Mutational series of an antibody Fv against an HPr-rel-A system PqqD family protein

Target, an HPr-rel-A system PqqD family protein from Pseudomonadota: MHRYRAAPAATLRIEPLDSLTLIYHRTSGITHVVDSPVPELIAALDNQTLTLDEALAALAAAHDLIDPDRAALAARLGELTQAGLVEQV

Starting Fv: VH: QVQLVQSGAEVKKPGASVKVSCKASGYTFTRYFLNWVRQAPRQGLEWMGMIAPYGDFTRYAQKFKDRVTMTRDTSTSTVYMELSSLRSEDTAVYYCARLNLRYNGYNFDYWGQGTLVTVSS VL: DIVMTQTPLSLSVTPGQPASISCRSSESLVNILGETLLYWYLHKPGQPPQLLIYLASNRASGVPDRFSGSGSGTDFTLKISRVEAEDVGVYYCMQNLGLRATFGGGTKVEIK

Here is the predicted structure of the unmutated complex.
């Protein structure tokens, strides 16, 4: 079973921009423009490692109005891992 | 109106186990983690662990990892904390507390009334 | 685990005078989004703990404005601008990085 964590905080610069969030990945030099639930997901993966189902539970608890789709979350974790913003452990 | 109602006081002998319940009402049970915190006489608050409202997501403080089990029954909106191999040092008031994760808050916003567990020979 | 150290261990305050409580963490409490996961609770005898301050500086609902929290990183302060009789109890700071909470040792506040 795969576990995930946020990339080391020193490798990221995260800045809110209205309803969107800018994430600068220092290692790649790429700036990502993301929306909910990506900032919340990265925060849930900070200072802990979670499985997909644990991350889903944390996001569901953080969002009154949105039930995260398990398949959609899995796809998003794959994208963030490929971009280096999340690490698979 | 959010309420966390805990089971009543218990007296146990060393080596026994205790199971304390925490029944939640007034909110959507599946949206909040529940935590257990205890306070021994003349001591501070001590976090024991937490349980997600669904799935197999628990965290236990290292001190209690081998003796504590947290479970839930979603149909009754109830969380349980079972502490085994009790010692006199486990005499304490045990609280359940609701974890608020909204807006990355990570705070305990509502607490149960507390359950006194006394461990004596 | 992150160690939370509170000072002083106790305060005896003349009614109407200010009180100040310090909390220090063994690690930075700032998360990856720049939020500070530091909380203050009041525990009165015979009652469950009550949330006073969340995210270092925000007052919880129903908490009087005489309570204020400040600080960042590893050093935090709770201030009571004018202590009232109802403020008697033990104050705790708490952190909850990674869903593994730890509390400070507590500060007992009494009225002279």
């Amino acid at each position: 079973m795969h576990r995930y964590r946020a990339a080391p905080a020193a490798t990221l610069r995260i800045e809110p921009l209205d309803s969107l969030t800018l994430i600068y990945h220092r290692t790649s030099g790429i700036t990502h423009v993301v929306d909910s639930p990506v900032p919340e997901l990265i925060a849930a993966l900070d200072n802990q490692t979670l499985t997909l189902d644990e991350a889903l539970a944390a996001l569901a608890a953080a969002h009154d109005l949105i039930d995260p789709d398990r398949a959609a979350l899995a796809a998003r974790l794959g994208e963030l891992t490929q971009a280096g913003l999340v690490e698979q452990v | 109106q959010v309420q966390l109602v805990q089971s009543g006081a218990e007296v146990k002998k060393p080596g026994a186990s205790v199971k304390v319940s925490c029944k939640a009402s007034g909110y959507t049970f599946t949206r909040y983690f529940l935590n257990w915190v205890r306070q021994a006489p003349r001591q501070g608050l001590e976090w024991m662990g937490m349980i997600a409202p669904y799935g197999d997501f628990t965290r236990y403080a290292q001190k209690f990892k081998d003796r504590v089990t947290m479970t839930r029954d979603t149909s009754t909106s109830t969380v349980y904390m079972e502490l085994s191999s009790l010692r006199s040092e486990d005499t304490a008031v045990y609280y359940c507390a609701r974890l608020n994760l909204r807006y990355n808050g990570y705070n305990f916003d509502y607490w149960g009334q507390g359950t006194l567990v006394t461990v004596s020979s | 685990d992150i160690v939370m150290t509170q000072t002083p261990l106790s305060l005896s305050v003349t009614p109407g005078q200010p009180a100040s409580i310090s909390c220090r963490s063994s690690e930075s409490l700032v998360n990856i989004l720049g939020e500070t996961l530091l909380y203050w609770y009041l525990h009165k005898p015979g009652q469950p703990p009550q949330l006073l301050i969340y995210l270092a500086s925000n007052r919880a609902s129903g908490v009087p404005d005489r309570f204020s929290g400040s600080g960042s990183g590893t050093d935090f302060t709770l201030k009571i601008s004018r202590v009232e009789a109802e403020d008697v109890g033990v104050y705790y700071c708490m952190q909850n990085l990674g869903l593994r909470a730890t509390f400070g040792g507590g500060t007992k506040v009494e009225i002279k």

Residues are numbered sequentially along each chain, not by an antibody scheme. Binder residues are marked heavy or light, and all others belong to the target. Every structure and binding outcome below was computed, and none was measured.

In the starting model, the heavy chain covered a helical face of small side chains (Ala57, Ala58, Ala61 and Ala62), flanked by Leu50, Glu54 and Asp64. CDR-L1 lay on a nonpolar patch formed by Ala9, Leu12, Ile14, Ile42 and Ala43, and CDR-L3 faced the polar loop carrying Asp46, Asn47 and Gln48.

1. Following light L97Y, the Fv was predicted to bind the target more strongly. The CDR-L3 leucine had only grazed Asn47, whereas tyrosine lay against Asp46 and Asn47 and hydrogen-bonded to Asp46. A polar partner for this loop apparently outweighed the loss of hydrogen bonds from heavy Arg31 and heavy Arg59 to the backbones of Asp64 and Thr49, respectively. This mutant became the incumbent, the best design so far and the basis for further mutation.

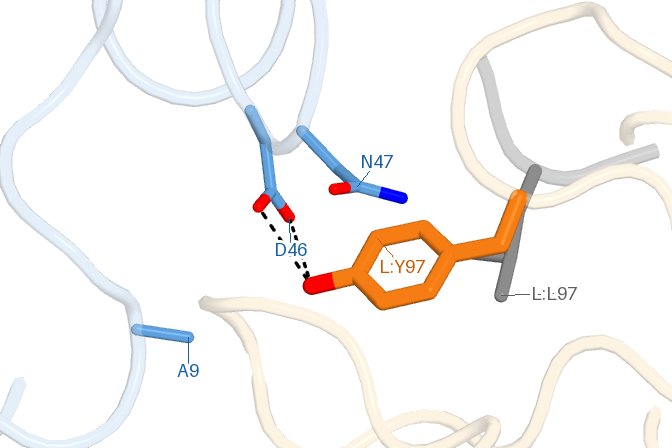
Light L97Y with target Ala9, Asp46 and Asn47, showing the old side chain in gray, the new one in orange and target residues in blue. Throughout, dashed lines are the polar contacts of just the one model drawn; the discussion ignores those that don't recur across predictions.

2. The heavy Y54D + R102E mutant was expected to bind far worse. Heavy Tyr54 had rested on Ala57, and heavy Arg102 had formed a salt bridge with Asp64. The mutant could not be placed reliably on the target. New carboxylates facing an acidic surface may have been repelled, although neither mutation was tested alone.

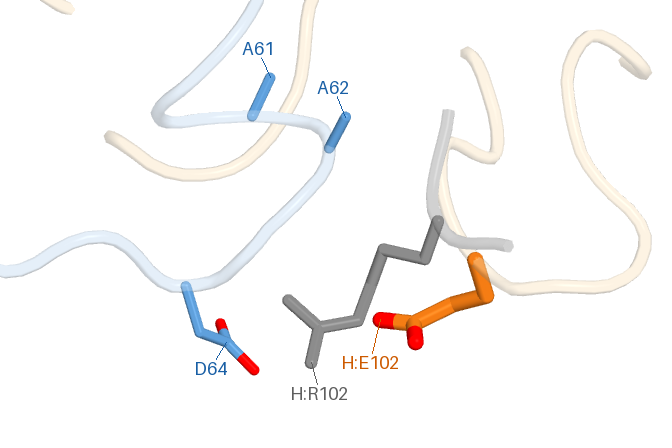
Heavy R102E, overlaid on the earlier pose, with target Ala61, Ala62 and Asp64.

3. All told, the heavy P53L mutant bound more strongly in the model. Neither residue at this CDR-H2 position touched the target consistently, but heavy Phe57 gained contact with Ala57, and light Tyr97 gained a backbone hydrogen bond to Asn47. The benefit was presumably indirect, perhaps because removing proline let the loop settle differently. The mutation was carried forward.

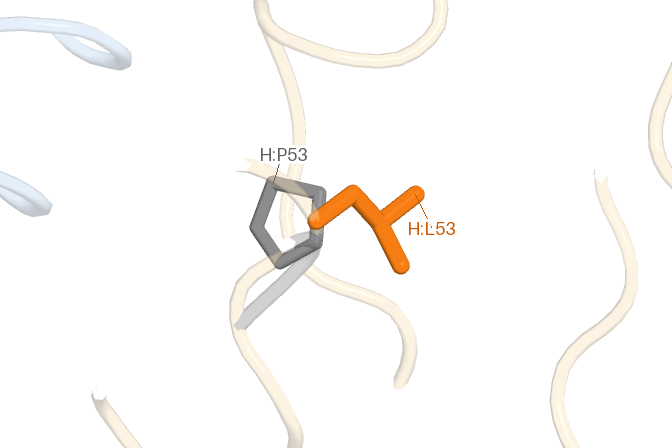
Heavy P53L, with no target residue near enough to be drawn.

4. Once heavy L101W was made, the predicted grip was far looser than the incumbent's. The CDR-H3 leucine had covered Ala61 and Ala62, and tryptophan extended to Ala44 and Ala58 as well. Light Ile32 picked up Ile42, but light Tyr97 lost its backbone bond to Asn47, and heavy Arg59 approached the like-charged Arg3. The bulky indole may have bought its extra contact at the expense of the fit elsewhere.

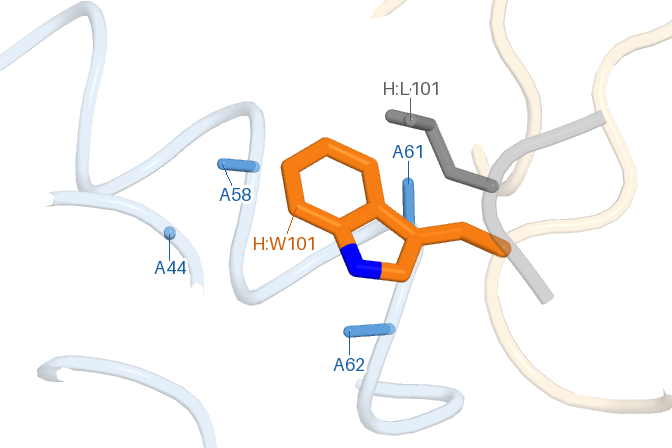
Heavy L101W with target Ala44, Ala58, Ala61 and Ala62.

5. Following heavy R59H, computed binding was much weaker. The CDR-H2 arginine had hydrogen-bonded to Gln48, and no dependable binding mode emerged with histidine. Being shorter and mostly uncharged, histidine plausibly could neither reach this loop nor complement the acidic surface nearby.

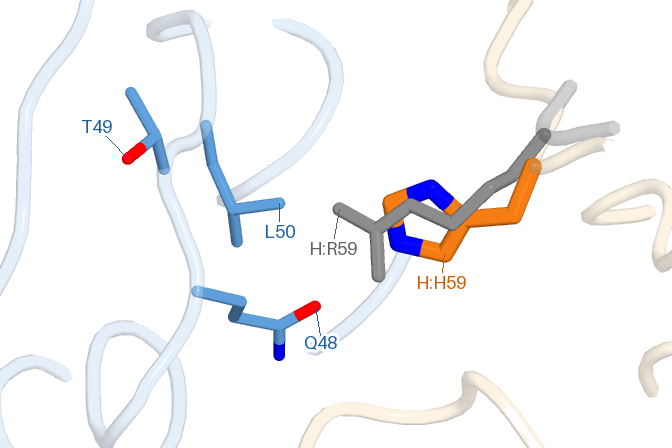
Heavy R59H, overlaid on the earlier pose, with target Gln48, Thr49 and Leu50.

6. The heavy R31K mutant was predicted to bind about as well as the incumbent. Lysine in CDR-H1 reproduced both the packing and the salt bridge that arginine had made with Asp64, suggesting that either long, cationic side chain could serve. The incumbent kept its arginine.

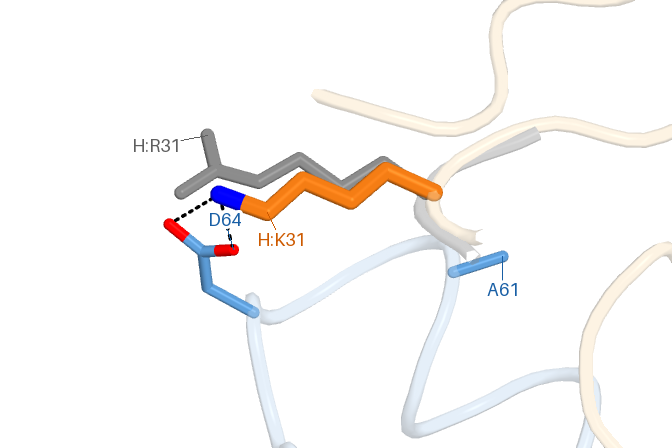
Heavy R31K with target Ala61 and Asp64.

7. Overall, the light N31I + Y97H mutant was modelled as binding far more weakly. Light Asn31 had only brushed Asp46, while light Tyr97 had hydrogen-bonded to both Asp46 and Asn47. The mutant's position on the target was uncertain. Histidine may have lacked the reach of tyrosine, or isoleucine may have been a poor neighbor for the carboxylate, but these effects could not be separated.

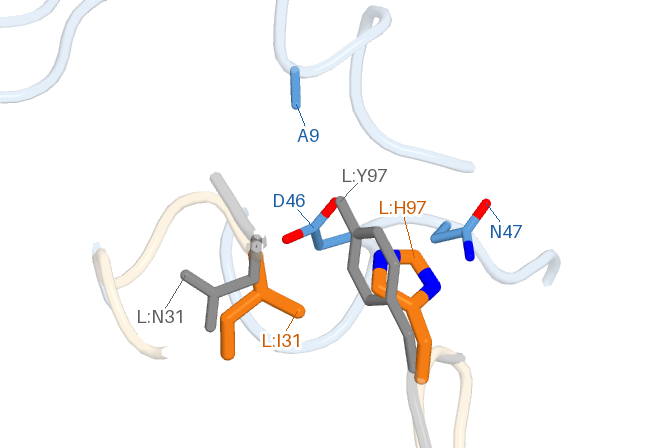
Light N31I + Y97H, overlaid on the earlier pose, with target Ala9, Asp46 and Asn47.

8. With light G98V in place, the Fv was expected to hold the target more loosely than the incumbent did. The CDR-L3 glycine had skimmed Asp46, Asn47 and Gln48. Valine pressed against the latter two, but light Tyr97 lost its backbone bond to Asn47 and light Leu99 left Gln48. The branched side chain seemed to disturb its neighbors, and new contacts elsewhere with Pro39, Ile42 and Ala62 did not compensate.

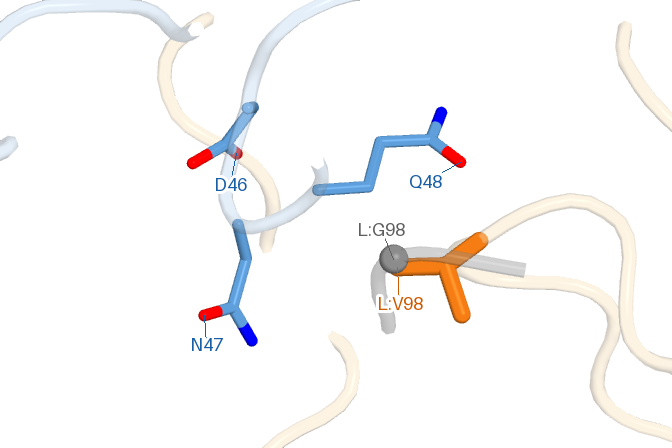
Light G98V with target Asp46, Asn47 and Gln48.

9. Following heavy Y103R + light Y97R, predicted binding was stronger. Light Arg97 exchanged the tyrosine's hydrogen bonds for a salt bridge with Asp46 while staying against Asn47, and light Ile32 gained contact with Ile42. Heavy Tyr103 had scarcely reached Ala62, and its replacement found no consistent partner. The salt bridge was the most visible explanation, but added positive charge in CDR-H3 could also have helped, and neither mutation was isolated. Both passed into the new incumbent.

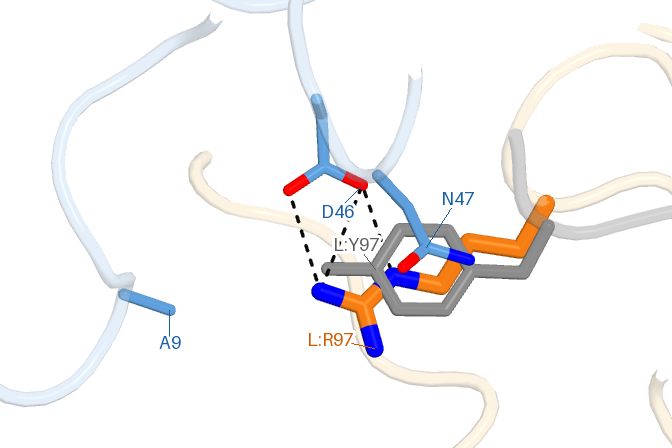
Light Y97R with target Ala9, Asp46 and Asn47.

10. The heavy D56N + R59G mutant was expected to bind far worse. Heavy Asp56 had lain at the fringe of Asp53 and Glu54, and heavy Arg59 had bonded to Gln48. No trustworthy complex was obtained. Loss of the arginine would fit the result for mutant 5, though a contribution from heavy D56N could not be excluded.

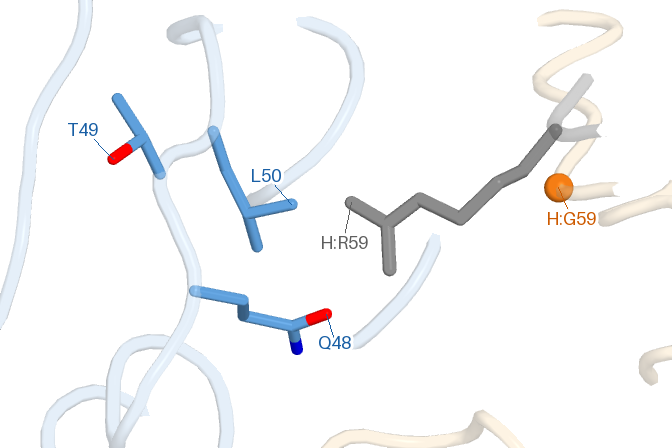
Heavy R59G with target Gln48, Thr49 and Leu50.

11. All told, the light I32K mutant bound far more weakly in the prediction. The CDR-L1 isoleucine had nestled among Ala9, Leu12, Ile14, Ile42 and Asp46, with a backbone hydrogen bond to Asp46. With lysine, the Fv adopted a different pose in which this residue met Pro16 instead. The cost of burying a charge in a largely nonpolar patch was a likely cause.

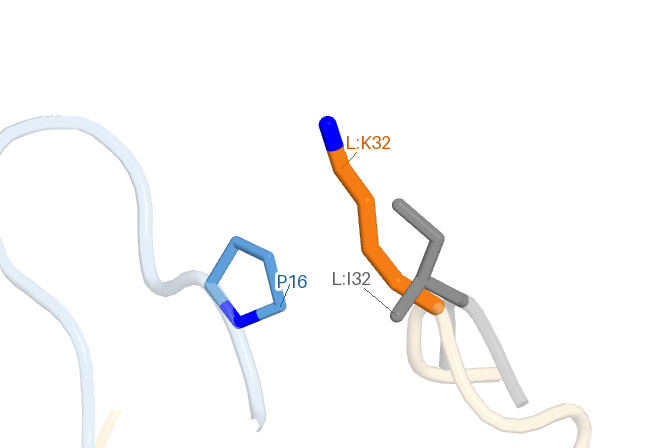
Light I32K with target Pro16, the earlier binder overlaid on the mutant's pose.

12. Once light R97L + G98N was introduced, the computed grip was far looser than the incumbent's. Leucine could not keep the salt bridge to Asp46, and asparagine added bulk where glycine had lain just beside the Asp46 to Gln48 loop. The mutant had no well-defined placement. Either change could have contributed, in keeping with the earlier results at these positions.

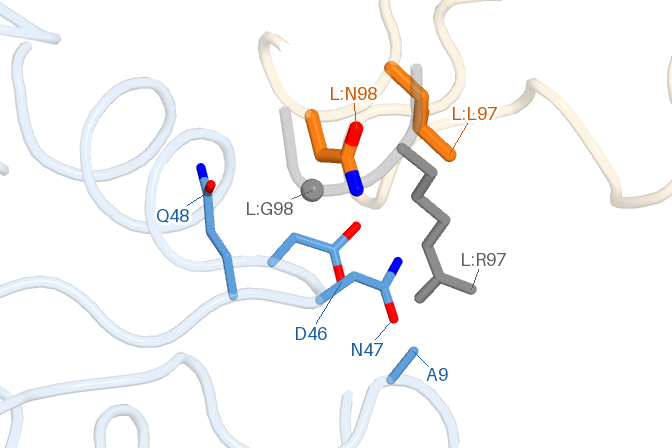
Light R97L + G98N with target Ala9, Asp46, Asn47 and Gln48.

13. Following heavy A52I, the Fv was predicted to bind much more weakly. Both residues made only marginal contact with Ala57, so direct contacts did not explain the result. Heavy Phe57, however, gave up Leu50 and gained Asp53, and light Ile32 lost its backbone bond to Asp46. The larger side chain may have crowded CDR-H2 and altered how the Fv was seated.

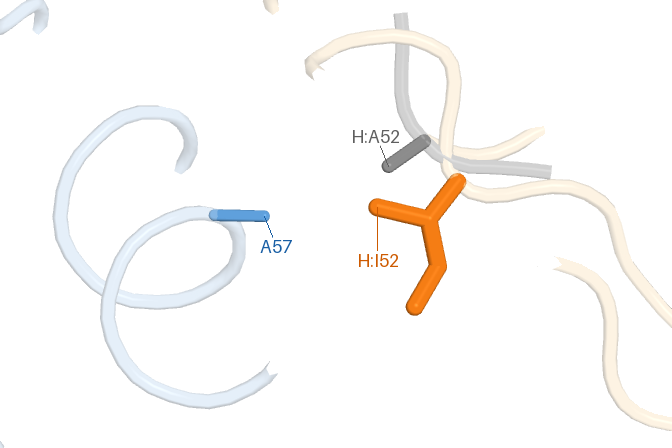
Heavy A52I with target Ala57.

14. The heavy L101V + light G98Y mutant was expected to bind far worse. Its complex was too uncertain for contacts to be assigned. Valine may have fallen short of Ala61 and Ala62, which leucine had covered, and tyrosine may have crowded the loop around Asn47. The share due to each remained unknown.

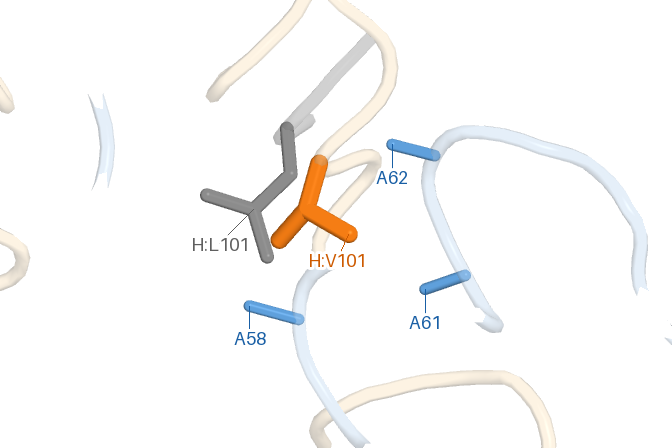
Heavy L101V with target Ala58, Ala61 and Ala62.

15. Overall, the heavy F57N mutant bound far more weakly in the model. Phenylalanine had spanned Leu50, Glu54 and Ala57. In a shifted pose, asparagine instead contacted Leu20 and Asp35, hydrogen-bonding to the latter. Heavy Arg31 lost its packing and salt bridge with Asp64, and heavy Phe33 lost Ala61, suggesting that the aromatic ring had helped keep the heavy chain aligned on the helix.

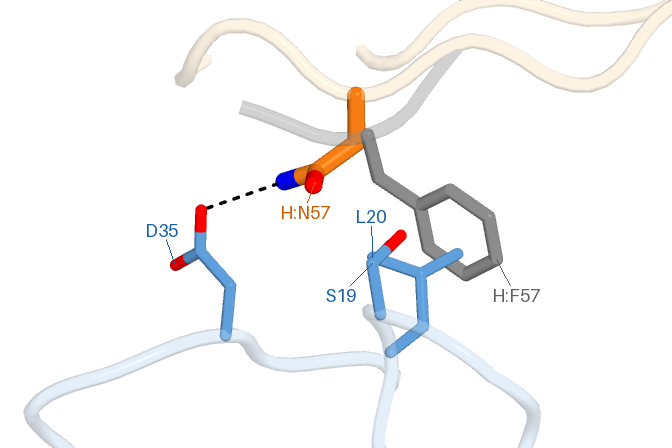
Heavy F57N with target Ser19, Leu20 and Asp35, the earlier binder overlaid on the mutant's pose.

16. With heavy R31F + light G98A, the predicted hold was far looser than the incumbent's. Phenylalanine could not replace the salt bridge to Asp64, and alanine added a methyl group where glycine had bordered the Asn47 loop. No reliable arrangement was found, and the loss could not be assigned to either mutation alone.

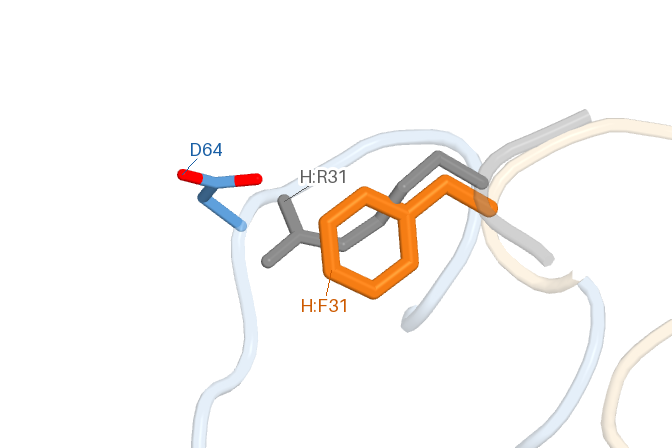
Heavy R31F, overlaid on the earlier pose, with target Asp64.

17. Following light L33A, computed binding was much weaker. The CDR-L1 leucine had lain across Ile14, Pro39 and Ala43, whereas alanine made no persistent contact. Shortening the side chain presumably left this hydrophobic surface uncovered.

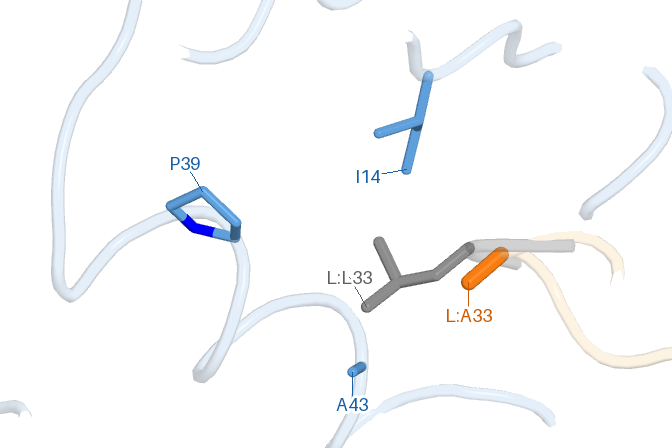
Light L33A with target Ile14, Pro39 and Ala43.

18. The light L33F mutant was predicted to bind worse, by a smaller margin than the alanine mutant. Phenylalanine kept the leucine's partners and added Ile42, so the contacts did not account for the decline. A flat, rigid ring may have matched the patch less well than leucine did.

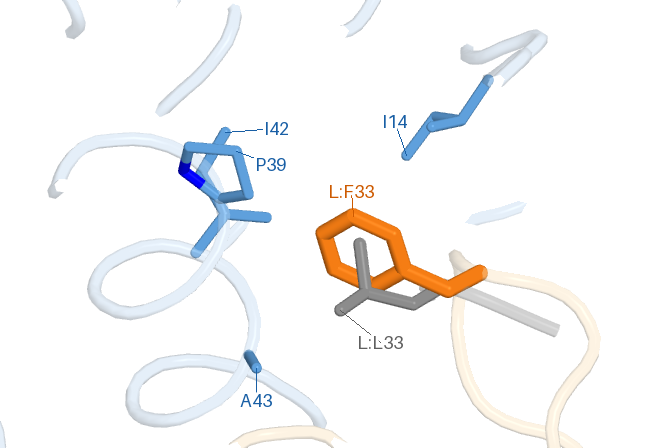
Light L33F with target Ile14, Pro39, Ile42 and Ala43.

The best design overall was mutant 9, which was predicted to bind far more strongly than the starting Fv and had a confidently modelled interface. It carried heavy P53L + Y103R and light L97R, the last reached by way of tyrosine.

Final Fv: VH: QVQLVQSGAEVKKPGASVKVSCKASGYTFTRYFLNWVRQAPRQGLEWMGMIALYGDFTRYAQKFKDRVTMTRDTSTSTVYMELSSLRSEDTAVYYCARLNLRRNGYNFDYWGQGTLVTVSS VL: DIVMTQTPLSLSVTPGQPASISCRSSESLVNILGETLLYWYLHKPGQPPQLLIYLASNRASGVPDRFSGSGSGTDFTLKISRVEAEDVGVYYCMQNRGLRATFGGGTKVEIK

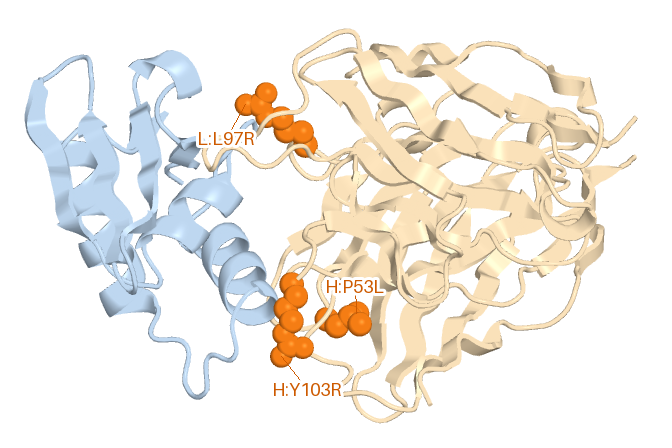
The whole final complex, with the target in pale blue, the binder in pale orange and side chains that differ from the start as orange spheres.

The predictions favored a binder that covered both nonpolar surfaces of this target and paired with the aspartates beside them. On the patch around Ile14, they favored branched aliphatic side chains, light Ile32 and light Leu33. On the alanine-rich helix, the preferred design used heavy Leu101 and the aromatic rings of heavy Phe57, heavy Phe33 and heavy Tyr54, the last lying on Ala60 and Pro68 in the final model. Heavy Phe33 was never varied, and heavy Tyr54 was changed only as part of a pair.

Around these surfaces, the predictions favored long, cationic side chains: arginine or lysine at heavy 31 and arginine at heavy 102 for Asp64, arginine at heavy 59 for Gln48, and arginine at light 97 for Asp46, where tyrosine had also outperformed leucine. The evidence for arginine at heavy 102 and light 97 came from contacts and paired mutations. Light Leu99 added contact with Gln48, and heavy Leu53 was preferred to proline despite lacking a steady contact.

The predictions disfavored charged or polar replacements for hydrophobic anchors, truncation of light Leu33, and the paired introduction of acidic residues at heavy 54 and 102. They also disfavored added bulk at heavy Ala52, heavy Leu101, light Leu33 and light Gly98, even where the larger side chain touched more of the target.